The target, an acyl-CoA thioesterase from Paracoccaceae: MNDANWPGPDSRPAILTVARPAEAGRGNTVFGGWIMAQFDHAAGRAGRGIAGQCVIRAVQEMQFHAALPVGSDFAVHAREISRGRTSFTLELVGLANPDHAPVLIATARFIMVAIDEQGGPRALVA

The starting binder, a nanobody: QVQLQESGGGLVQPGGSLRLSCAASGLTGTVISWSWYRQAPGKERELVATTYVASGSTQYADSVKGRFTISRDNAKNTVSLQMNSLKPEDTAVYYCNLRLFDYYSLPDYWGQGTQVTVSS

A model of the two together, with the target as the first chain:
Amino acid sequence: MNDANWPGPDSRPAILTVARPAEAGRGNTVFGGWIMAQFDHAAGRAGRGIAGQCVIRAVQEMQFHAALPVGSDFAVHAREISRGRTSFTLELVGLANPDHAPVLIATARFIMVAIDEQGGPRALVA
Amino acid sequence: QVQLQESGGGLVQPGGSLRLSCAASGLTGTVISWSWYRQAPGKERELVATTYVASGSTQYADSVKGRFTISRDNAKNTVSLQMNSLKPEDTAVYYCNLRLFDYYSLPDYWGQGTQVTVSS
């Protein structure tokens, strides 16, 4: 069962950064592409810790729940929720201002594939 | 505290229809999704349908596509499952599931279930 208390205020995000003015899309809110890039970086960091070299095969479900104001701290948490022989699924959550009444910005599921030095699929270690 | 109450189950002949409803009370935080699951005797619980609040998108199990429709009423904090062209294989206890983001957490809440029986 997935931990219902995840991420939790004491969890460590895979990405913690600041949405700077250069990232603005419309008005005082951050461009969605930048948010997606943070999710990509978070998936890479978390995936490397889980399986070593890996790539994103697919983004199954990504939902934007609120706009991200420019100047916000932005954290992306990631966890493994399932795995197959060479692939594993990450659940990702993007939060604004994690230290000050965090706001849910986006959620996603990424399908990751472990790879060898030639870029081919590699079996996961059990 | 979040509570879910399902209704609308019952006995119906093959080819018939039923409409399930689920009402939530005590909501806190941000609603991510509503889902319906089902569990037949001797089988594992399986996902039937999901609707995401932010996008309005829906997903269905292959076995029910084209026959079942999930919908929600935000004003009443309810989700419904319209089940058409029912088959004996749809016989199961149907459970409502609600997923929230509530202060750093992604809790799921479950109803008690409502029985759907499809038999001649």

The site spans several target strands and nearby loops. The binder's CDR1 and CDR2 loops meet target Glu61, Gln63 and His65, while CDR3 reaches from Glu91, across nonpolar Leu95 and Leu104, to the target's N-terminal loop. Numbering is sequential along each chain, not by an antibody scheme.

Every structure and change in binding here is a prediction, not a measurement. Each mutant is built on and compared with the baseline, the best design so far. Mutations are always in the binder.

Problem: Binder Tyr103 only grazes target Pro102. May I ask whether lysine in its place is bad news for predicted binding?

Solution: No, the prediction is very good news, and this mutant becomes the baseline. Lys103 makes no lasting contact, but binder Tyr104 gains packing on target Pro7 and His77 and a hydrogen bond to His77. Tyr104 loses its hydrogen bond to the target's Pro98 backbone, and binder Leu106 loses one to target Ala4. The benefit may be indirect, through a resettling of CDR3.

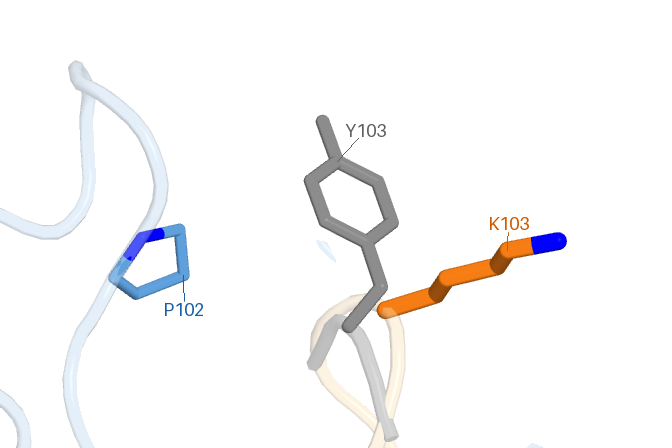
Lysine in place of Tyr103 near target Pro102, with the old side chain gray, the new one orange and the target blue. Here and below, any dashes link polar atoms that lie close in one sampled model; the description keeps to bonds found in a majority of the models.

Problem: Binder Phe101 rests on target Leu95, Pro102 and Leu104, binder Ser105 on target Asn5, and binder Pro107 brushes target Ala4. Do tyrosine in place of Phe101, valine in place of Ser105 and glycine in place of Pro107 make the modelled association less stable?

Solution: No, it becomes more stable, and all three mutations enter the baseline. Tyr101 keeps both leucines, Val105 keeps Asn5, and Gly107 has no steady partner. Binder Leu106 gains packing on target Glu91. Glycine may let the loop relax, but no mutation can be credited alone.

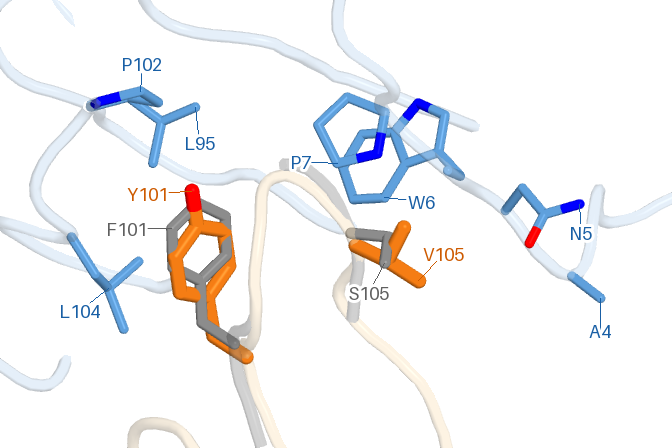
Tyrosine at 101 and valine at 105, with target Asn5, Leu95 and Leu104.

Problem: Binder Ile32 packs against target His65 and Leu104. Binder Arg99 forms a salt bridge with target Glu91, close to the like charge of target Arg109. True or false: threonine in place of Ile32 and serine in place of Arg99 would boost predicted affinity.

Solution: False; predicted affinity drops sharply. Thr32 keeps His65 and adds a backbone hydrogen bond to target Gln63, but loses Leu104. Ser99 holds nothing steadily. The lost salt bridge may outweigh any relief from repulsion, though threonine could share the blame.

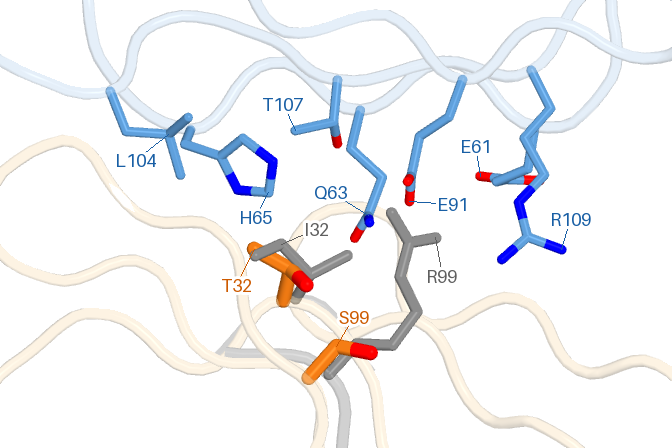
Threonine at 32 and serine at 99, with target His65, Glu91 and Arg109.

Problem: Binder Tyr101 lies on target Leu95 and Leu104. If we put aspartate in its place, do we lose predicted affinity?

Solution: Yes, it falls steeply, and no reliable bound structure emerges. Leucines offer nothing to repay stripping water from a charged group, and the short aspartate probably leaves much of this patch uncovered.

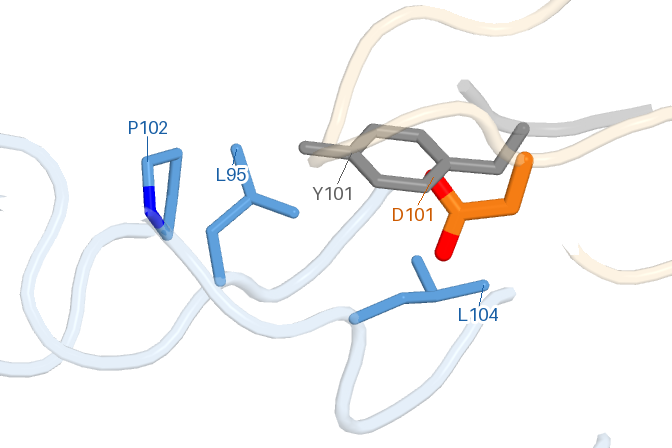
Aspartate at 101, laid onto the baseline's pose, with target Leu95 and Leu104.

Problem: Binder Ala54 lightly touches target Gln63, Phe64 and His65, and binder Ser55 hydrogen-bonds to Gln63. Would leucine in place of Ala54 and arginine in place of Ser55 make the binder better?

Solution: Probably not; it looks much worse, with no dependable placement on the target. Two larger side chains may crowd this part of CDR2, and the serine's hydroxyl is gone.

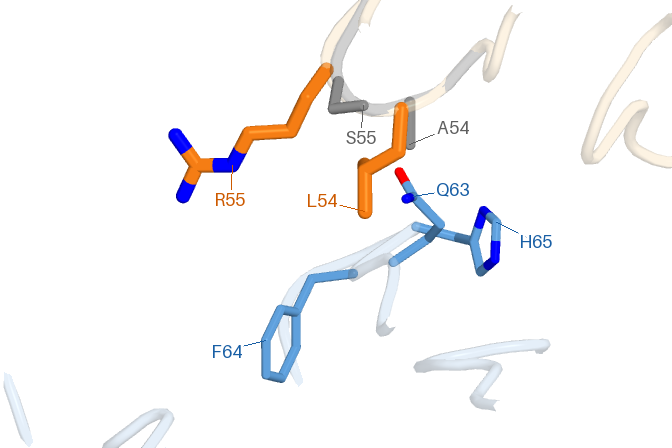
Leucine at 54 and arginine at 55, laid onto the baseline's pose, with target Gln63, Phe64 and His65.

Problem: Binder Ser55 bonds to target Gln63. Binder Tyr104 nestles among target Pro7, Gly8, Pro9, His77, Leu95, Pro98 and Pro102, hydrogen-bonding to His77 and the Gly8 backbone. True or false: glutamate in place of Ser55 and isoleucine in place of Tyr104 would cost the binder some predicted binding.

Solution: True, a great deal is lost, and the modelled arrangement is uncertain. Branched isoleucine may lack the reach to fill this proline-rich pocket, and glutamate may fit poorly beside Gln63. Either could be responsible.

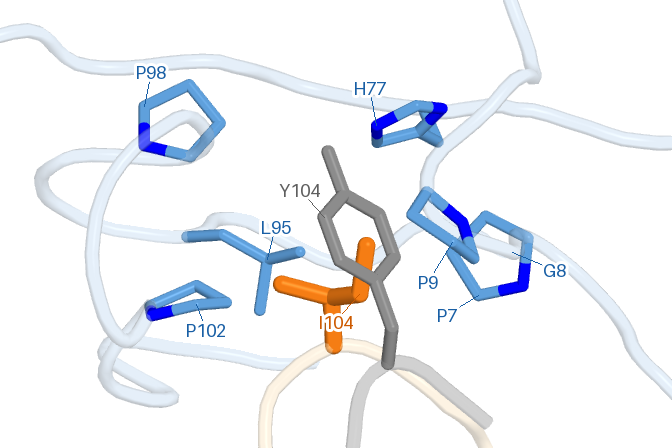
Isoleucine at 104, laid onto the baseline's pose, with target Pro7, Pro9, His77 and Pro98.

Problem: Binder Val105 leans on target Asn5. May I ask whether glutamate in its place is bad news for predicted binding?

Solution: Yes, the prediction is very bad news, and the binder finds no convincing position. Since both serine and valine are accommodated here, the trouble is plausibly glutamate's charge or length rather than polarity itself.

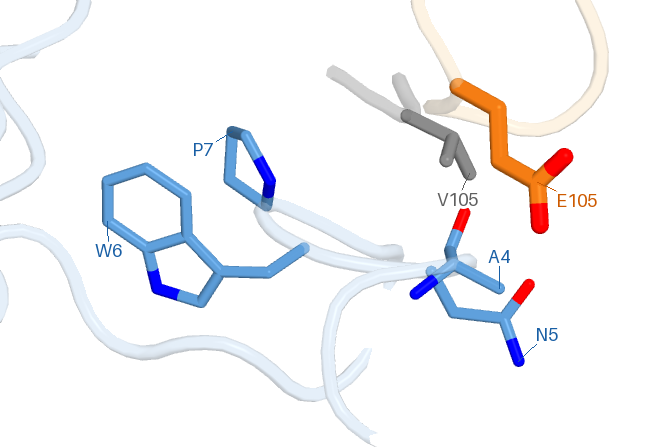
Glutamate at 105, with target Ala4, Asn5, Trp6 and Pro7.

Problem: Binder Arg99 pairs with target Glu91, while binder Tyr104 fills the proline-rich pocket and Val105 meets target Asn5. Do valine in place of Arg99, arginine in place of Tyr104 and serine in place of Val105 make the modelled association less stable?

Solution: Yes, far less stable, with no trustworthy structure. The starting binder already carries serine at 105, so suspicion falls more on the other mutations. Valine cannot form the salt bridge, but its effect is not isolated.

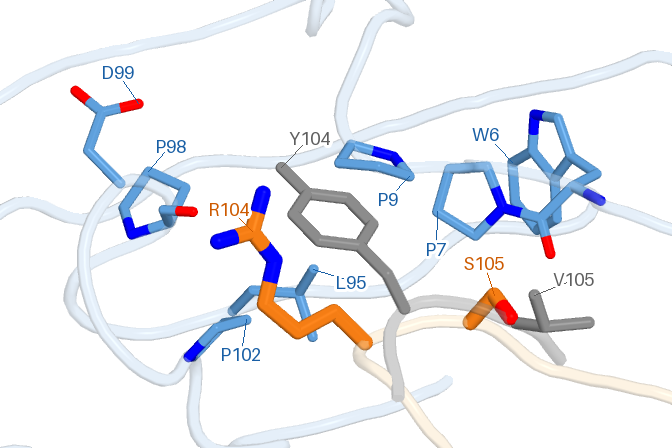
Arginine at 104 and serine at 105, laid onto the baseline's pose, with target Trp6, Pro7, Pro9 and Pro98.

Problem: Binder Tyr52 packs on target Glu61 and Gln63, binder Tyr101 on the two target leucines, and binder Val105 on target Asn5. True or false: leucine in place of Tyr52, methionine in place of Tyr101 and isoleucine in place of Val105 would boost predicted affinity.

Solution: False; predicted affinity goes down. Leu52 loses Glu61, Met101 keeps the leucines and adds target Pro7, and Ile105 keeps Asn5. Binder Ile32 and Val53 gain backbone hydrogen bonds to Gln63, and binder Thr30 meets target His65. However, binder Ser55 loses its bond to Gln63, and Tyr104 loses Pro7 and its bond to target His77. Removing two rings may shift the binder enough to disturb its neighbouring contacts.

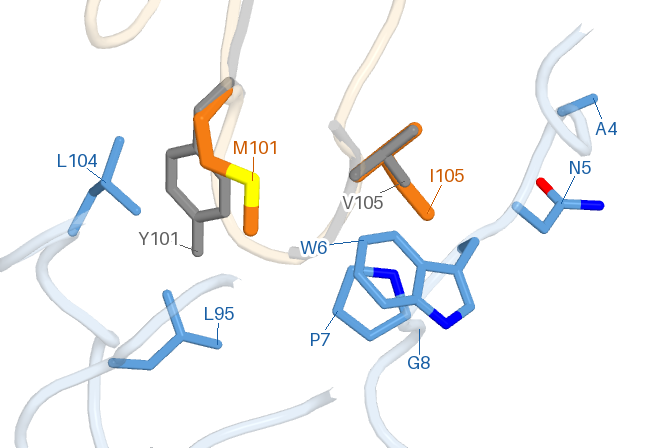
Methionine at 101 and isoleucine at 105, with target Asn5, Pro7, Leu95 and Leu104.

Problem: Binder Ile32 touches target His65 and Leu104, and binder Val105 touches target Asn5. If we put glycine in place of Ile32 and isoleucine in place of Val105, do we lose predicted affinity?

Solution: Yes, it plunges, and the binding mode is unresolved. The previous mutant stays docked with Ile105, so glycine is the likelier cause: it leaves no side chain to meet His65.

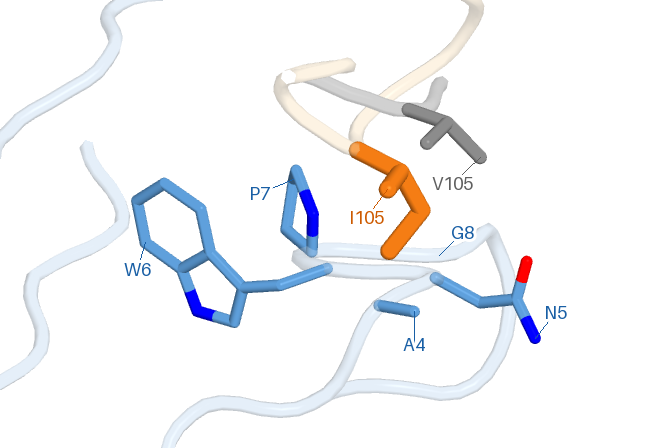
Isoleucine at 105, laid onto the baseline's pose, with target Asn5, Trp6 and Pro7.

Problem: Binder Ala54 skims target Gln63, Phe64 and His65. Would proline in its place make the binder better?

Solution: Probably not; it looks much worse. Pro54 skims the same residues, while binder Ile32 loses His65. The contacts hardly explain so large a drop. Proline's constrained backbone may strain CDR2.

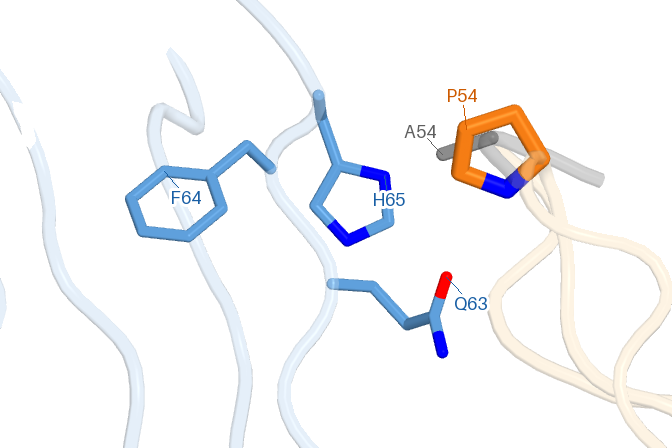
Proline at 54, with target Gln63, Phe64 and His65.

Problem: Binder Tyr101 covers target Leu95 and Leu104, and binder Tyr104 occupies the proline-rich pocket. True or false: phenylalanine in place of Tyr101 and arginine in place of Tyr104 would cost the binder some predicted binding.

Solution: False; predicted binding is about the same, and the baseline stands. Phe101 keeps both leucines. Arg104 gives up target His77 and Pro98, but packs on Gly8, Pro9, Leu95 and Pro102 and hydrogen-bonds to the backbone of Pro7 and Gly8. Its long chain and flat, polar tip seem able to substitute for tyrosine, at least alongside Phe101. This points toward the lost Arg99 in the earlier Arg104 mutant.

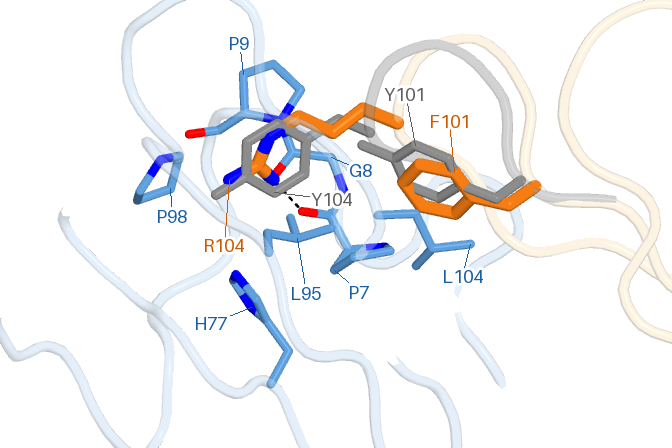
Arginine at 104 and phenylalanine at 101, with target Pro7, Gly8, Leu95 and Leu104.

Problem: Binder Ala54 sits beside target Gln63, Phe64 and His65, and binder Tyr101 on the leucine pair. May I ask whether asparagine in place of Ala54 and valine in place of Tyr101 are bad news for predicted binding?

Solution: Yes, very bad news in the model, which settles on no credible complex. Valine is nonpolar but may be too short to span the leucines, and asparagine may crowd position 54.

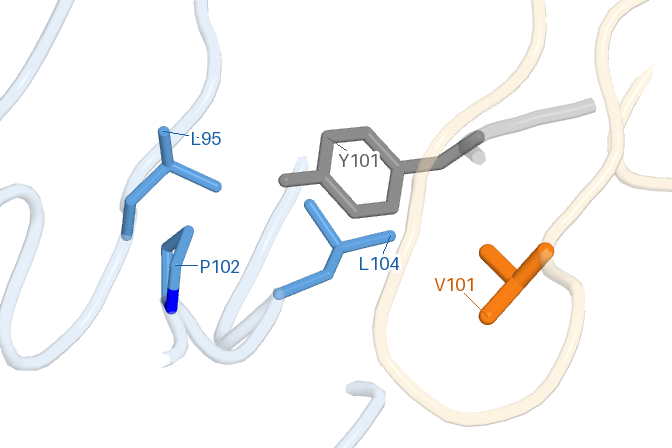
Valine at 101, with target Leu95, Pro102 and Leu104.

Problem: Binder Ala54 borders target His65, and binder Val105 meets target Asn5. Binder Leu106 packs on target Trp6 and Glu91, with a backbone hydrogen bond to Trp6. Do aspartate in place of Ala54, threonine in place of Val105 and tyrosine in place of Leu106 make the modelled association less stable?

Solution: Yes, much less stable, and the docking is unreliable. Threonine closely matches valine in shape, so the charge at 54 or the bulk at 106 seems more suspect.

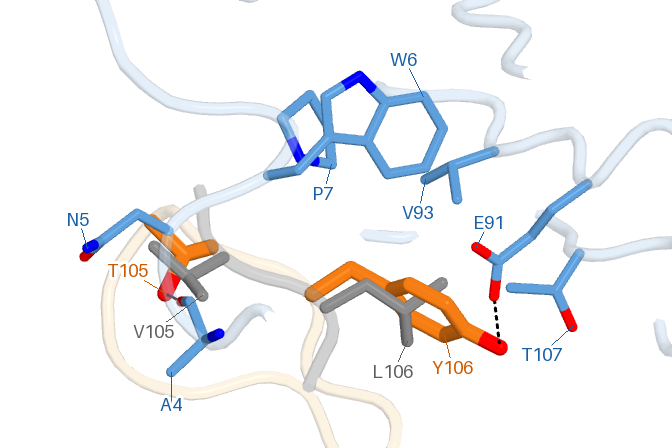
Tyrosine at 106 and threonine at 105, with target Asn5, Trp6 and Glu91.

Problem: Binder Ile32 contacts target His65 and Leu104, and binder Tyr101 contacts target Leu95 and Leu104. True or false: valine in place of Ile32 and phenylalanine in place of Tyr101 would boost predicted affinity.

Solution: True, predicted affinity goes up, and both mutations join the baseline. Val32 keeps only His65, while Phe101 holds both leucines. The contacts do not explain the gain. Valine may fit more easily, or a ring without a hydroxyl may better suit the nonpolar patch.

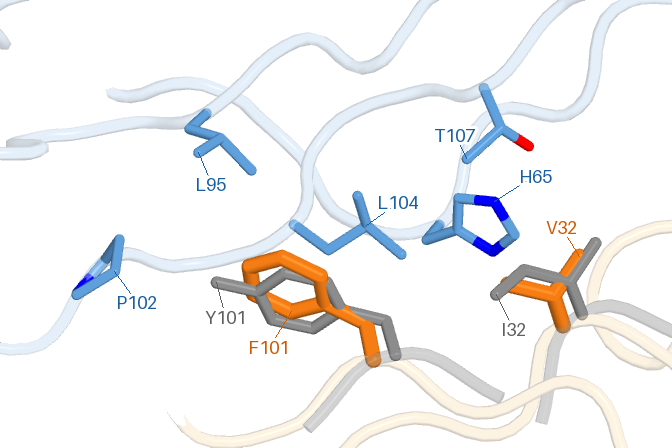
Phenylalanine at 101 and valine at 32, with target His65, Leu95 and Leu104.

Problem: Binder Ala54 now packs on target His65, and binder Leu106 on target Trp6. If we put tryptophan in place of Ala54 and methionine in place of Leu106, do we lose predicted affinity?

Solution: Yes, it falls heavily. Trp54 spreads over target Phe64, His65 and Ala66. Met106 keeps the backbone bond to Trp6 but packs on target Leu104 instead. Binder Val32 and Phe101 gain some packing, yet binder Thr30, Tyr52 and Ser55 lose contacts with target Leu104, Glu61 and Gln63, respectively. The large ring may pry CDR2 out of position, although methionine could contribute.

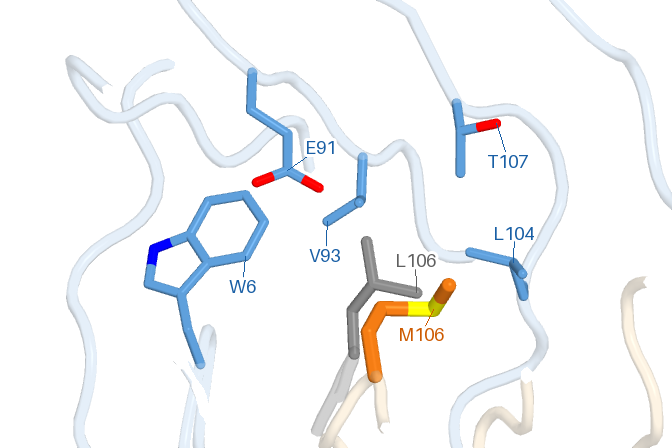
Methionine at 106, with target Trp6, Glu91 and Leu104.

Problem: Binder Val32 rests against target His65. Would serine in its place make the binder better?

Solution: Probably not; it looks worse. Ser32 only brushes target His65 and Thr107. Binder Phe101 gains target Pro102, but binder Thr30 loses target Leu104 and binder Leu106 loses its packing on target Trp6. A branched nonpolar side chain here probably helps seat the binder.

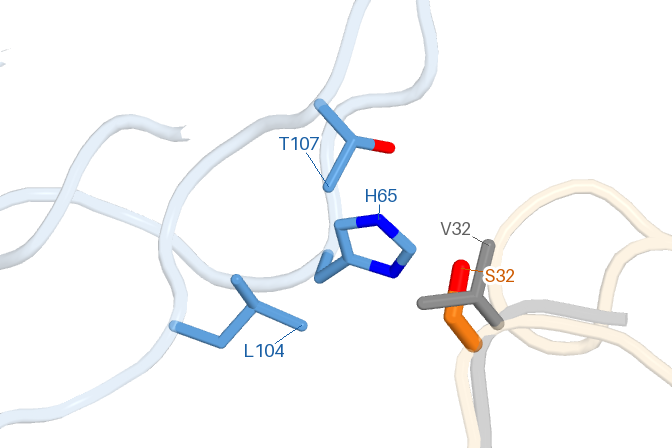
Serine at 32, with target His65, Leu104 and Thr107.

The best design carries valine in place of Ile32, lysine in place of Tyr103, valine in place of Ser105 and glycine in place of Pro107, with position 101 back to phenylalanine. It is predicted to bind far better than the start, with a confidently modelled interface.

Its sequence: QVQLQESGGGLVQPGGSLRLSCAASGLTGTVVSWSWYRQAPGKERELVATTYVASGSTQYADSVKGRFTISRDNAKNTVSLQMNSLKPEDTAVYYCNLRLFDKYVLGDYWGQGTQVTVSS

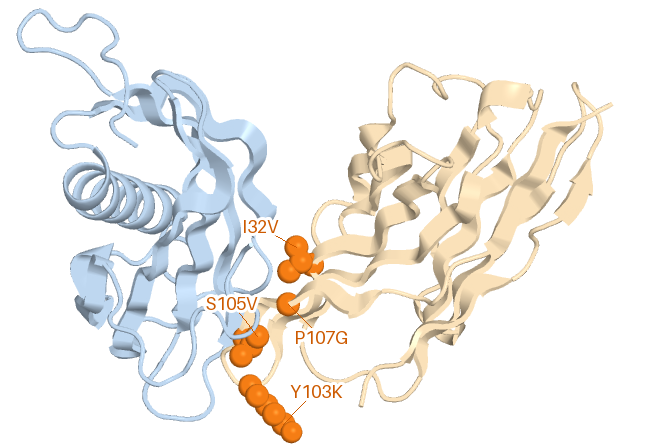
The final complex, with the target pale blue, the binder pale orange and side chains that differ from the start as orange spheres.

The predictions favor an interface carried largely by CDR3. They favor an aromatic ring at binder position 101 over target Leu95 and Leu104, and a long, hydrogen-bonding side chain at 104 in the proline-rich pocket: tyrosine, or possibly arginine. Lysine is preferred to tyrosine at 103, despite making no steady contact. The best models keep Arg99 paired with target Glu91, Val105 on target Asn5 and Leu106 on target Trp6.

In the other loops, they favor valine or isoleucine at 32 against target His65, Tyr52 over target Glu61 and Gln63, and Ser55 bonded to Gln63. Alanine is the safe choice at 54, where every replacement fares badly, though only proline is tested alone. The clearest things to avoid are that proline, an acidic side chain at 101 or 105, and serine at 32.